Biochemist: The target is a gamma-butyrobetaine hydroxylase-like N-terminal domain-containing protein from Planctomycetota.

Target sequence: MKTPANIRVHKDDGILELVWADDDVSQIPFRAIRQDCRCAACVDEFTGRQVLDKESVPETIAPEDVSLTGNYALKIRWSDSHDSGLFTWDHLRSIADRLGESASAT

Starting nanobody, numbered sequentially along the chain: QVQLVESGGGLVQAGGSLRLSCAASGFSIDINAVYWYRQAPGKEREWVAAINMLGDSTEYADSVKGRFTISRDNAKNTVYLQMNSLKPEDTAVYYCYVDALRPYWGQGTQVTVSA

Structural biologist: The structures are computed models, so every effect on binding is a prediction, not a measurement.

Biochemist: What's the binding verdict on the first step, Ala33 to Val with Leu101 to Phe in the nanobody?

Structural biologist: Unfavorable: much weaker predicted binding. Ala33 in CDR1 rests against the target's Asn6 and hydrogen-bonds to it through the backbone, while Leu101 in CDR3 touches target His10. The variant has no reliable placement, so neither mutation can be singled out. The starting design remains the template, the one we build on.

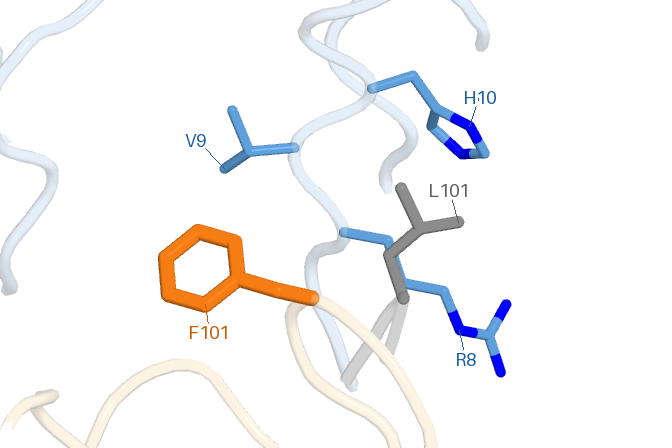
Leu101 to Phe overlaid on the earlier pose, with the old side chain gray, the new one orange, and target Arg8, Val9 and His10 blue. The close-ups each come from a single predicted structure, whose polar contacts are dashed; only those that persist from model to model count as bonds in the text.

Biochemist: Does Asn32 to Leu with Leu101 to Tyr help or hurt?

Structural biologist: It hurts predicted binding, so both are dropped. Asn32 hydrogen-bonds to the target's Asn6 and Ile7 backbone, which leucine's side chain cannot do. Tyr101 finds target Val9, Glu64, Asp65 and the Val66 backbone, but the nanobody shifts, and its Ile31 and Ala33 lose their backbone hydrogen bonds. The new contacts apparently fail to compensate.

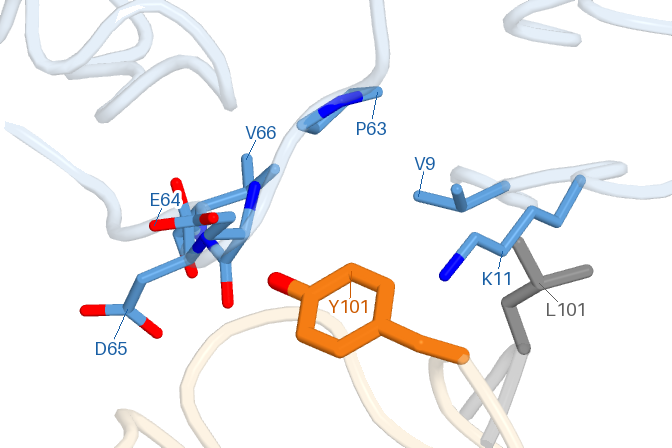
Leu101 to Tyr near target Val9, Glu64, Asp65 and Val66, with the old binder overlaid on the new pose.

Biochemist: Is Ala33 to Gln with Asn52 to Pro tolerated without loss of affinity?

Structural biologist: Yes, and predicted affinity even improves, making this the template. Gln33 keeps the contacts with target Asn6 and adds backbone pairing with Ala5, which Pro52 in CDR2 touches as asparagine did. The binder's Met53 and Leu54 now reach target Trp89, and its Asp56 bonds to target Thr3, although its Asp30 loses a bond to target Leu68. Proline may stiffen the loop in a useful shape, but the credit belongs to the pair.

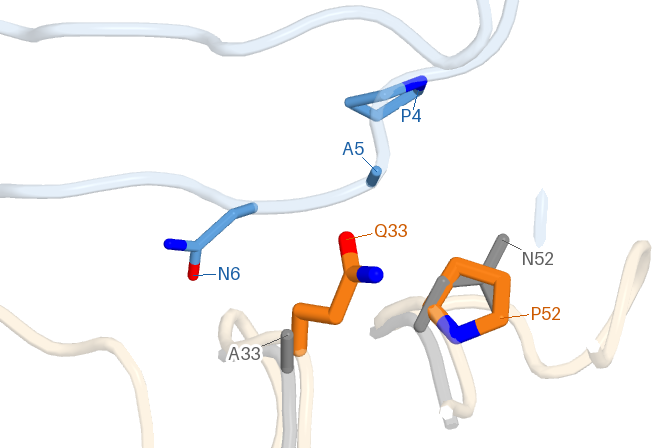
Ala33 to Gln and Asn52 to Pro beside target Pro4, Ala5 and Asn6.

Biochemist: If you tried Asp30 to Met with Ala100 to Tyr, what would you anticipate?

Structural biologist: Essentially no change in predicted binding, so the template stays. Met30 lies against target Ser67 and Leu68, which aspartate only grazes. However, Tyr100 loses alanine's backbone hydrogen bond to target Arg8, and the binder's Leu101 leaves target His10. Gains and losses may cancel.

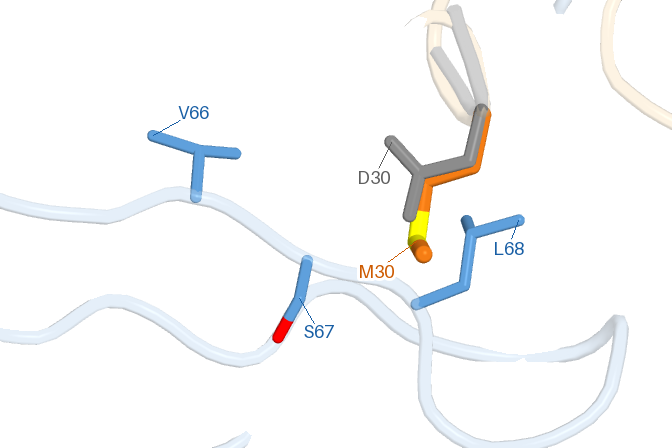
Asp30 to Met beside target Val66, Ser67 and Leu68.

Biochemist: What's the verdict on Pro52 to Val with Leu54 to Ile?

Structural biologist: Unfavorable: far weaker computed binding, with no convincing complex. In the template, Pro52 touches target Ala5, and Leu54 fits among target Thr3, Leu68, Asn71 and Trp89. Both replacements branch close to the backbone, which might distort CDR2. Neither is kept.

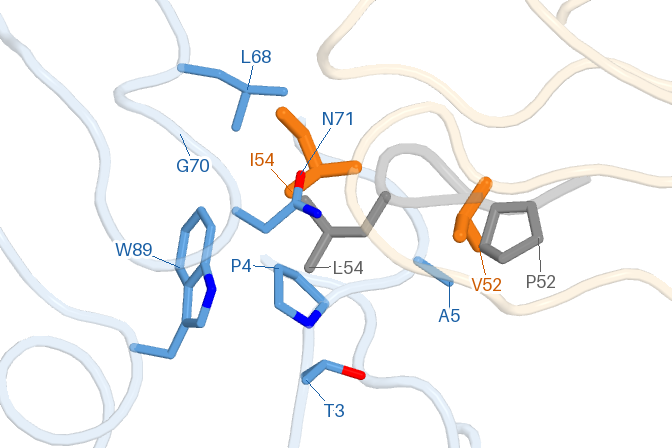
Pro52 to Val and Leu54 to Ile overlaid on the earlier pose, near target Thr3, Ala5, Leu68 and Trp89.

Biochemist: Does Pro52 to Met with Ala100 to Leu help or hurt?

Structural biologist: It hurts badly in the prediction, and the template stands. The original residues meet target Ala5 and Arg8, respectively, but the variant's contacts are too uncertain to read. Losing proline's rigidity is one possible cause.

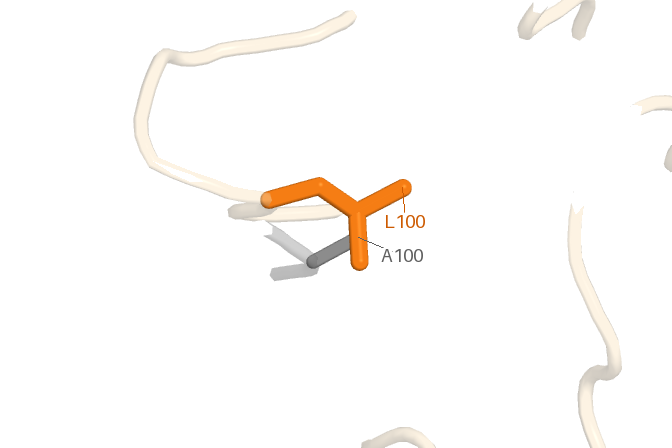
Ala100 to Leu overlaid on the earlier pose, with no target residue close enough to be drawn.

Biochemist: Is Ile31 to His with Pro52 to Val tolerated?

Structural biologist: No, predicted affinity falls sharply, and both are discarded. Ile31 pairs its backbone with target Ile7 and nestles against Ile7 and Val66. The variant has no dependable pose. Histidine may suit that nonpolar patch poorly, but proline is lost too.

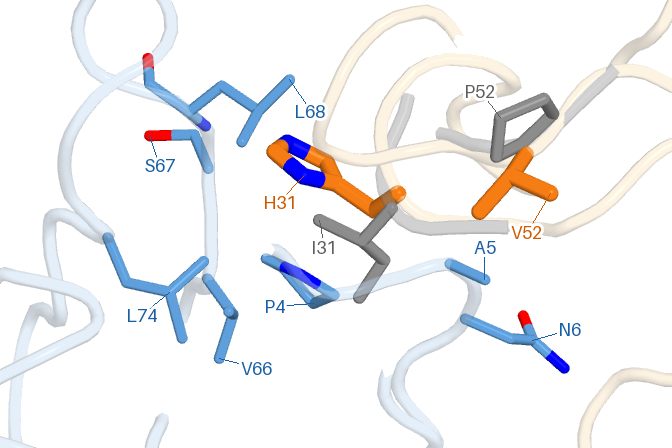
Ile31 to His and Pro52 to Val overlaid on the earlier pose, near target Ala5, Val66 and Leu68.

Biochemist: What would you anticipate from Pro52 to Met with Asp56 to Thr?

Structural biologist: A steep decline in modeled binding, so neither carries forward. Pro52 meets target Ala5, and Asp56 hydrogen-bonds to target Thr3. Threonine can form hydrogen bonds too, but without a credible complex, contacts cannot explain the decline.

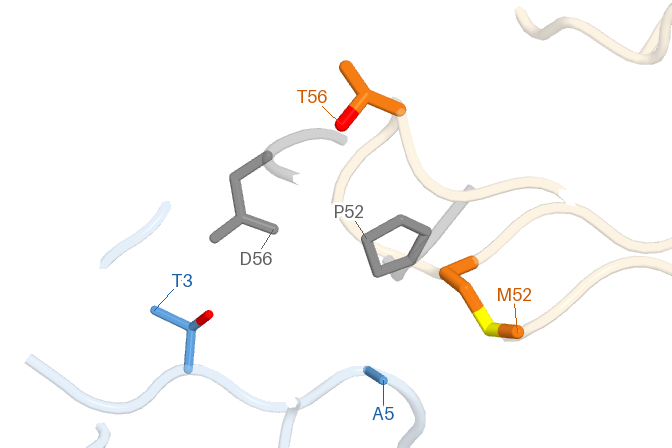
Pro52 to Met and Asp56 to Thr beside target Thr3 and Ala5.

Biochemist: What's the verdict on Ile31 to Thr with Pro52 to Asn?

Structural biologist: Unfavorable: much weaker predicted binding, leaving the template unchanged. Thr31 keeps the backbone bond to target Ile7 but no longer packs against it. Asn52 still touches target Ala5, yet the binder's Gln33 loses its backbone pairing there, Leu54 leaves target Trp89, and Asp56 releases target Thr3. Those contacts arrived with Gln33 and Pro52, which suggests that proline organizes them, although Thr31 could contribute to their loss.

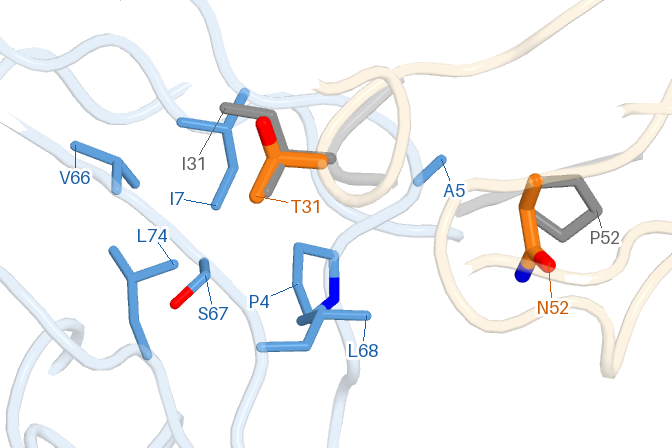
Ile31 to Thr and Pro52 to Asn beside target Ala5, Ile7, Val66 and Ser67.

Biochemist: Does Ile31 to Pro with Leu54 to Phe help or hurt?

Structural biologist: It hurts predicted binding greatly, and both are set aside. No clear pose emerges. Proline lacks an amide hydrogen and could disrupt backbone pairing with target Ile7, while phenylalanine may fit poorly in leucine's place beside target Leu68 and Asn71.

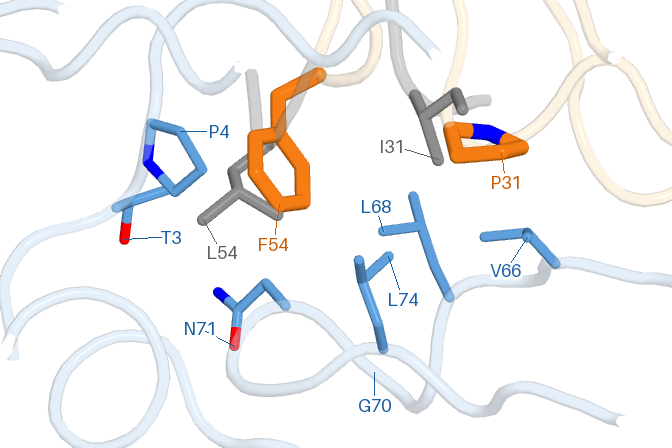
Ile31 to Pro and Leu54 to Phe near target Thr3, Val66, Leu68 and Asn71.

Biochemist: Is Asp56 to Tyr with Ala100 to Asp tolerated?

Structural biologist: No, much of the predicted affinity is lost, so the template holds. The original residues hydrogen-bond to target Thr3 and Arg8, respectively. An aspartate near arginine sounds attractive, but alanine's bond uses its backbone, and there is no trustworthy pose to support a new salt bridge.

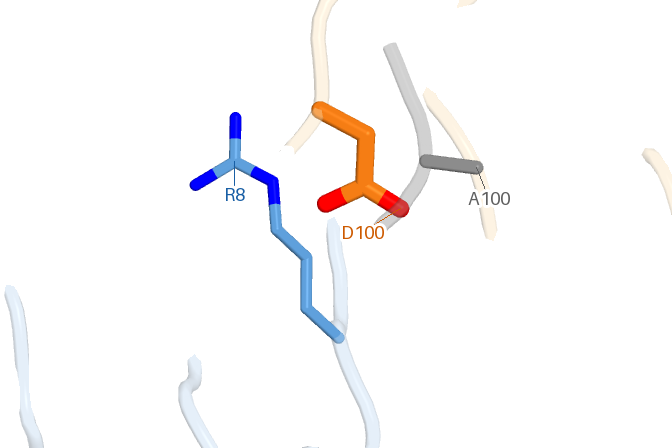
Ala100 to Asp overlaid on the earlier pose, beside target Arg8.

Biochemist: What would you expect from Leu54 to Ile with Asp99 to Glu?

Structural biologist: A large predicted decline, and neither is retained. Asp99 hydrogen-bonds to target Asn6 and forms a salt bridge with Arg8, while Leu54 reaches target Trp89. The mutations preserve charge and hydrophobicity, yet the variant cannot be placed reliably, so side-chain shape or length probably matters at one or both sites.

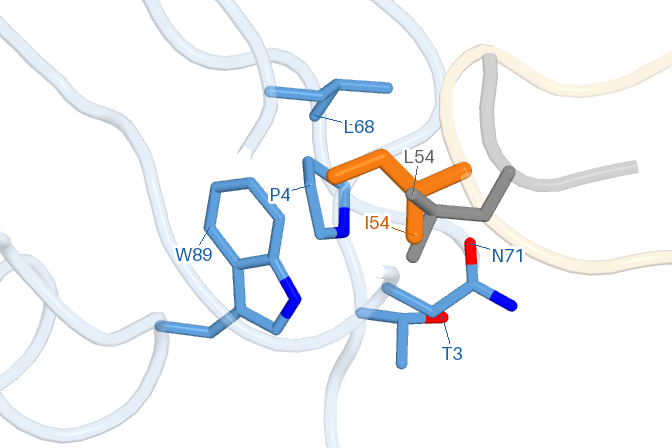
Leu54 to Ile overlaid on the earlier pose, among target Thr3, Leu68, Asn71 and Trp89.

Biochemist: What's the verdict on Asp30 to Met with Asp99 to Asn?

Structural biologist: Favorable: stronger predicted binding, and this becomes the template. Met30 settles against target Ser67 and Leu68, and the binder's Ile31 also reaches Leu68. Asn99 keeps the backbone bond to target Asn6 but loses the side-chain one, and rests against Arg8 without a salt bridge. The binder's Leu101 leaves target His10. Since Met30 brought no net gain alongside Tyr100, Asn99 may matter, or Tyr100 may have masked a benefit. The contacts don't settle which.

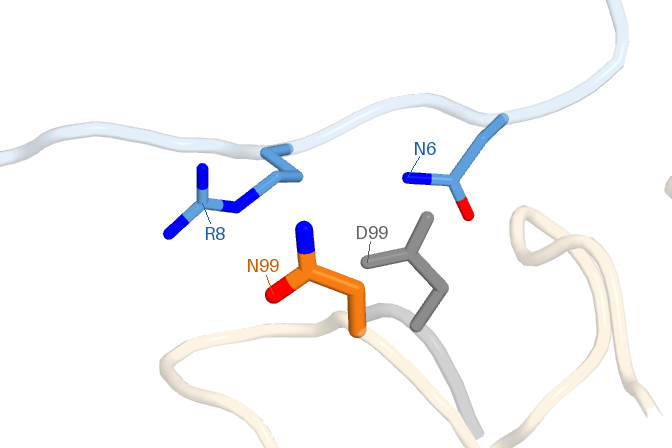
Asp99 to Asn beside target Asn6 and Arg8.

Biochemist: Does Gln33 to Thr with Ala100 to Ser help or hurt?

Structural biologist: It hurts computed binding severely, so both are dropped. Gln33 makes backbone bonds to target Ala5 and Asn6, as Ala100 does to target Arg8, while the variant finds no settled position. Threonine branches near the backbone, like the valine tried at 33, and might disturb that pairing, though neither was tested alone.

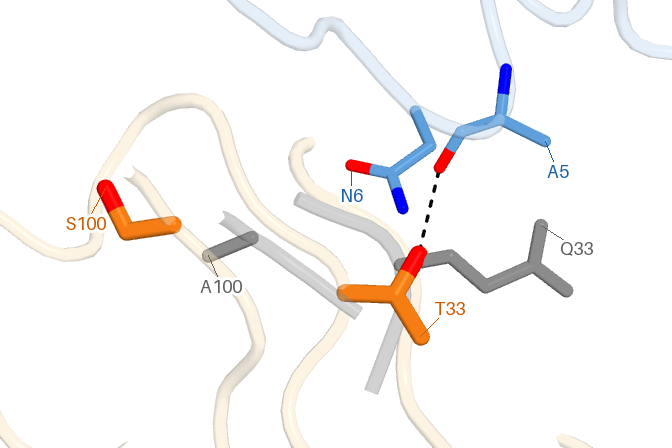
Gln33 to Thr and Ala100 to Ser, with target Ala5 and Asn6.

Biochemist: Is Met53 to Trp with Leu54 to Ile tolerated?

Structural biologist: No, predicted affinity drops steeply, and the template stays. Met53 pairs its backbone with target Ala5 and fits against Pro4 through Ile7, Leu68 and Trp89. A rigid indole may be too bulky there, but the variant's pose is uncertain, and Ile54 also appears in other poorly faring variants.

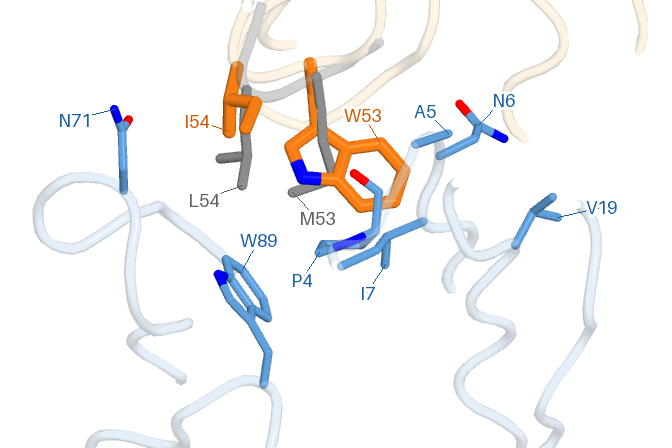
Met53 to Trp and Leu54 to Ile overlaid on the earlier pose, near target Pro4, Ile7, Asn71 and Trp89.

Biochemist: What would you anticipate from Pro52 to Asn with Leu54 to Met?

Structural biologist: A large decline in predicted binding, so neither is adopted. With no well-defined complex, I can only infer that more flexible residues loosen the fit of CDR2 against target Ala5 and Trp89.

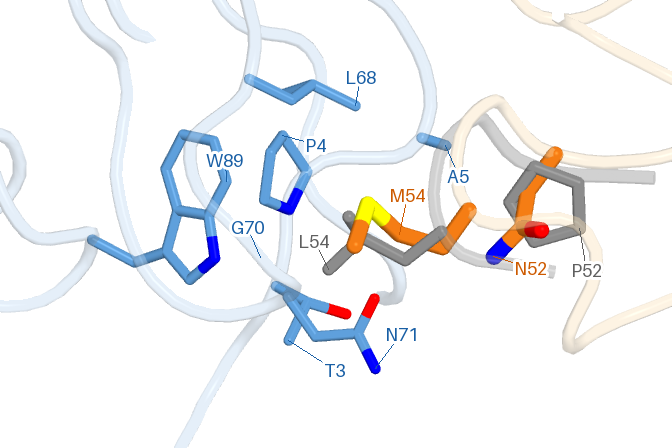
Pro52 to Asn and Leu54 to Met near target Ala5, Leu68, Asn71 and Trp89.

Biochemist: What's the verdict on Leu54 to Asn with Asp56 to Tyr?

Structural biologist: Unfavorable: far weaker modeled binding, with no reliable pose, so the template is unchanged. Polar asparagine probably replaces leucine poorly against target Leu68 and Trp89, and tyrosine may not reproduce aspartate's bond to target Thr3.

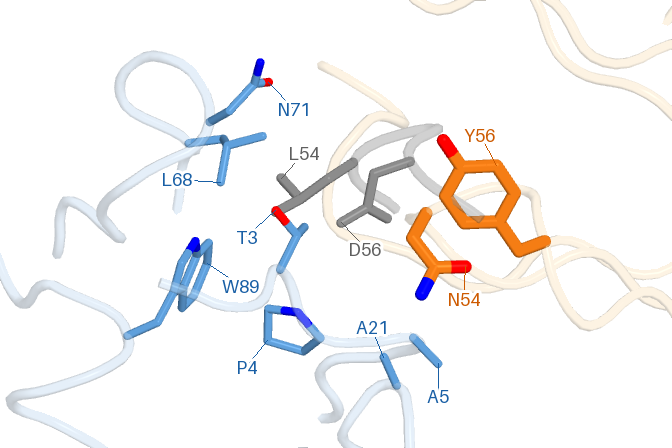
Leu54 to Asn and Asp56 to Tyr near target Thr3, Leu68, Asn71 and Trp89.

Biochemist: Which design comes out best overall?

Structural biologist: The one combining Asp30 to Met, Ala33 to Gln, Asn52 to Pro and Asp99 to Asn. It is predicted to bind far better than the start, with a confidently modeled interface.

Its sequence: QVQLVESGGGLVQAGGSLRLSCAASGFSIMINQVYWYRQAPGKEREWVAAIPMLGDSTEYADSVKGRFTISRDNAKNTVYLQMNSLKPEDTAVYYCYVNALRPYWGQGTQVTVSA

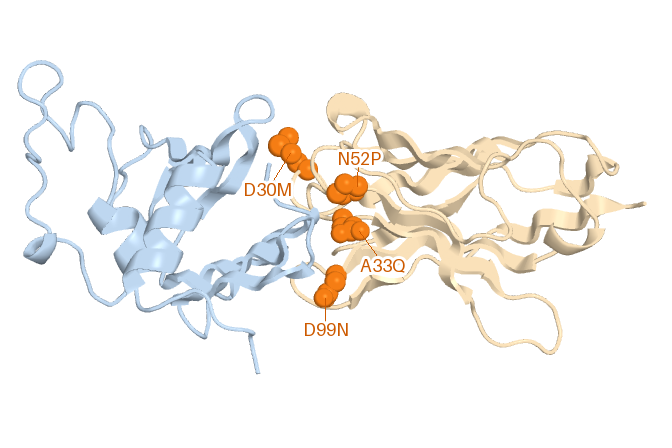
The whole final complex, with the target pale blue, the binder pale orange and the side chains that differ from the start as orange spheres.

Biochemist: So what does this target want from a binder?

Structural biologist: The predictions favor hydrogen bonding along the target's strand from Ala5 to Arg8, through the backbones of binder residues 31, 33, 53, 99 and 100 and the polar side chain of Asn32. Around that, they favor nonpolar packing: Met30 and Ile31 against the target's Val66 to Leu68 stretch, and Met53 and Leu54 against its Leu68 and Trp89. The preferred binder also has Gln33 with a rigid Pro52, Asp56 to bond with target Thr3, and a neutral Asn99, so the salt bridge to target Arg8 appears dispensable.

They argue against replacing the binder's Pro52, Leu54, Ile31 or Asp56, even with a near relative such as isoleucine at 54, and against a nonpolar residue at 32, branching near the backbone at 33 or extra bulk at 53. Every step changes two residues, so these preferences for single positions remain inferences.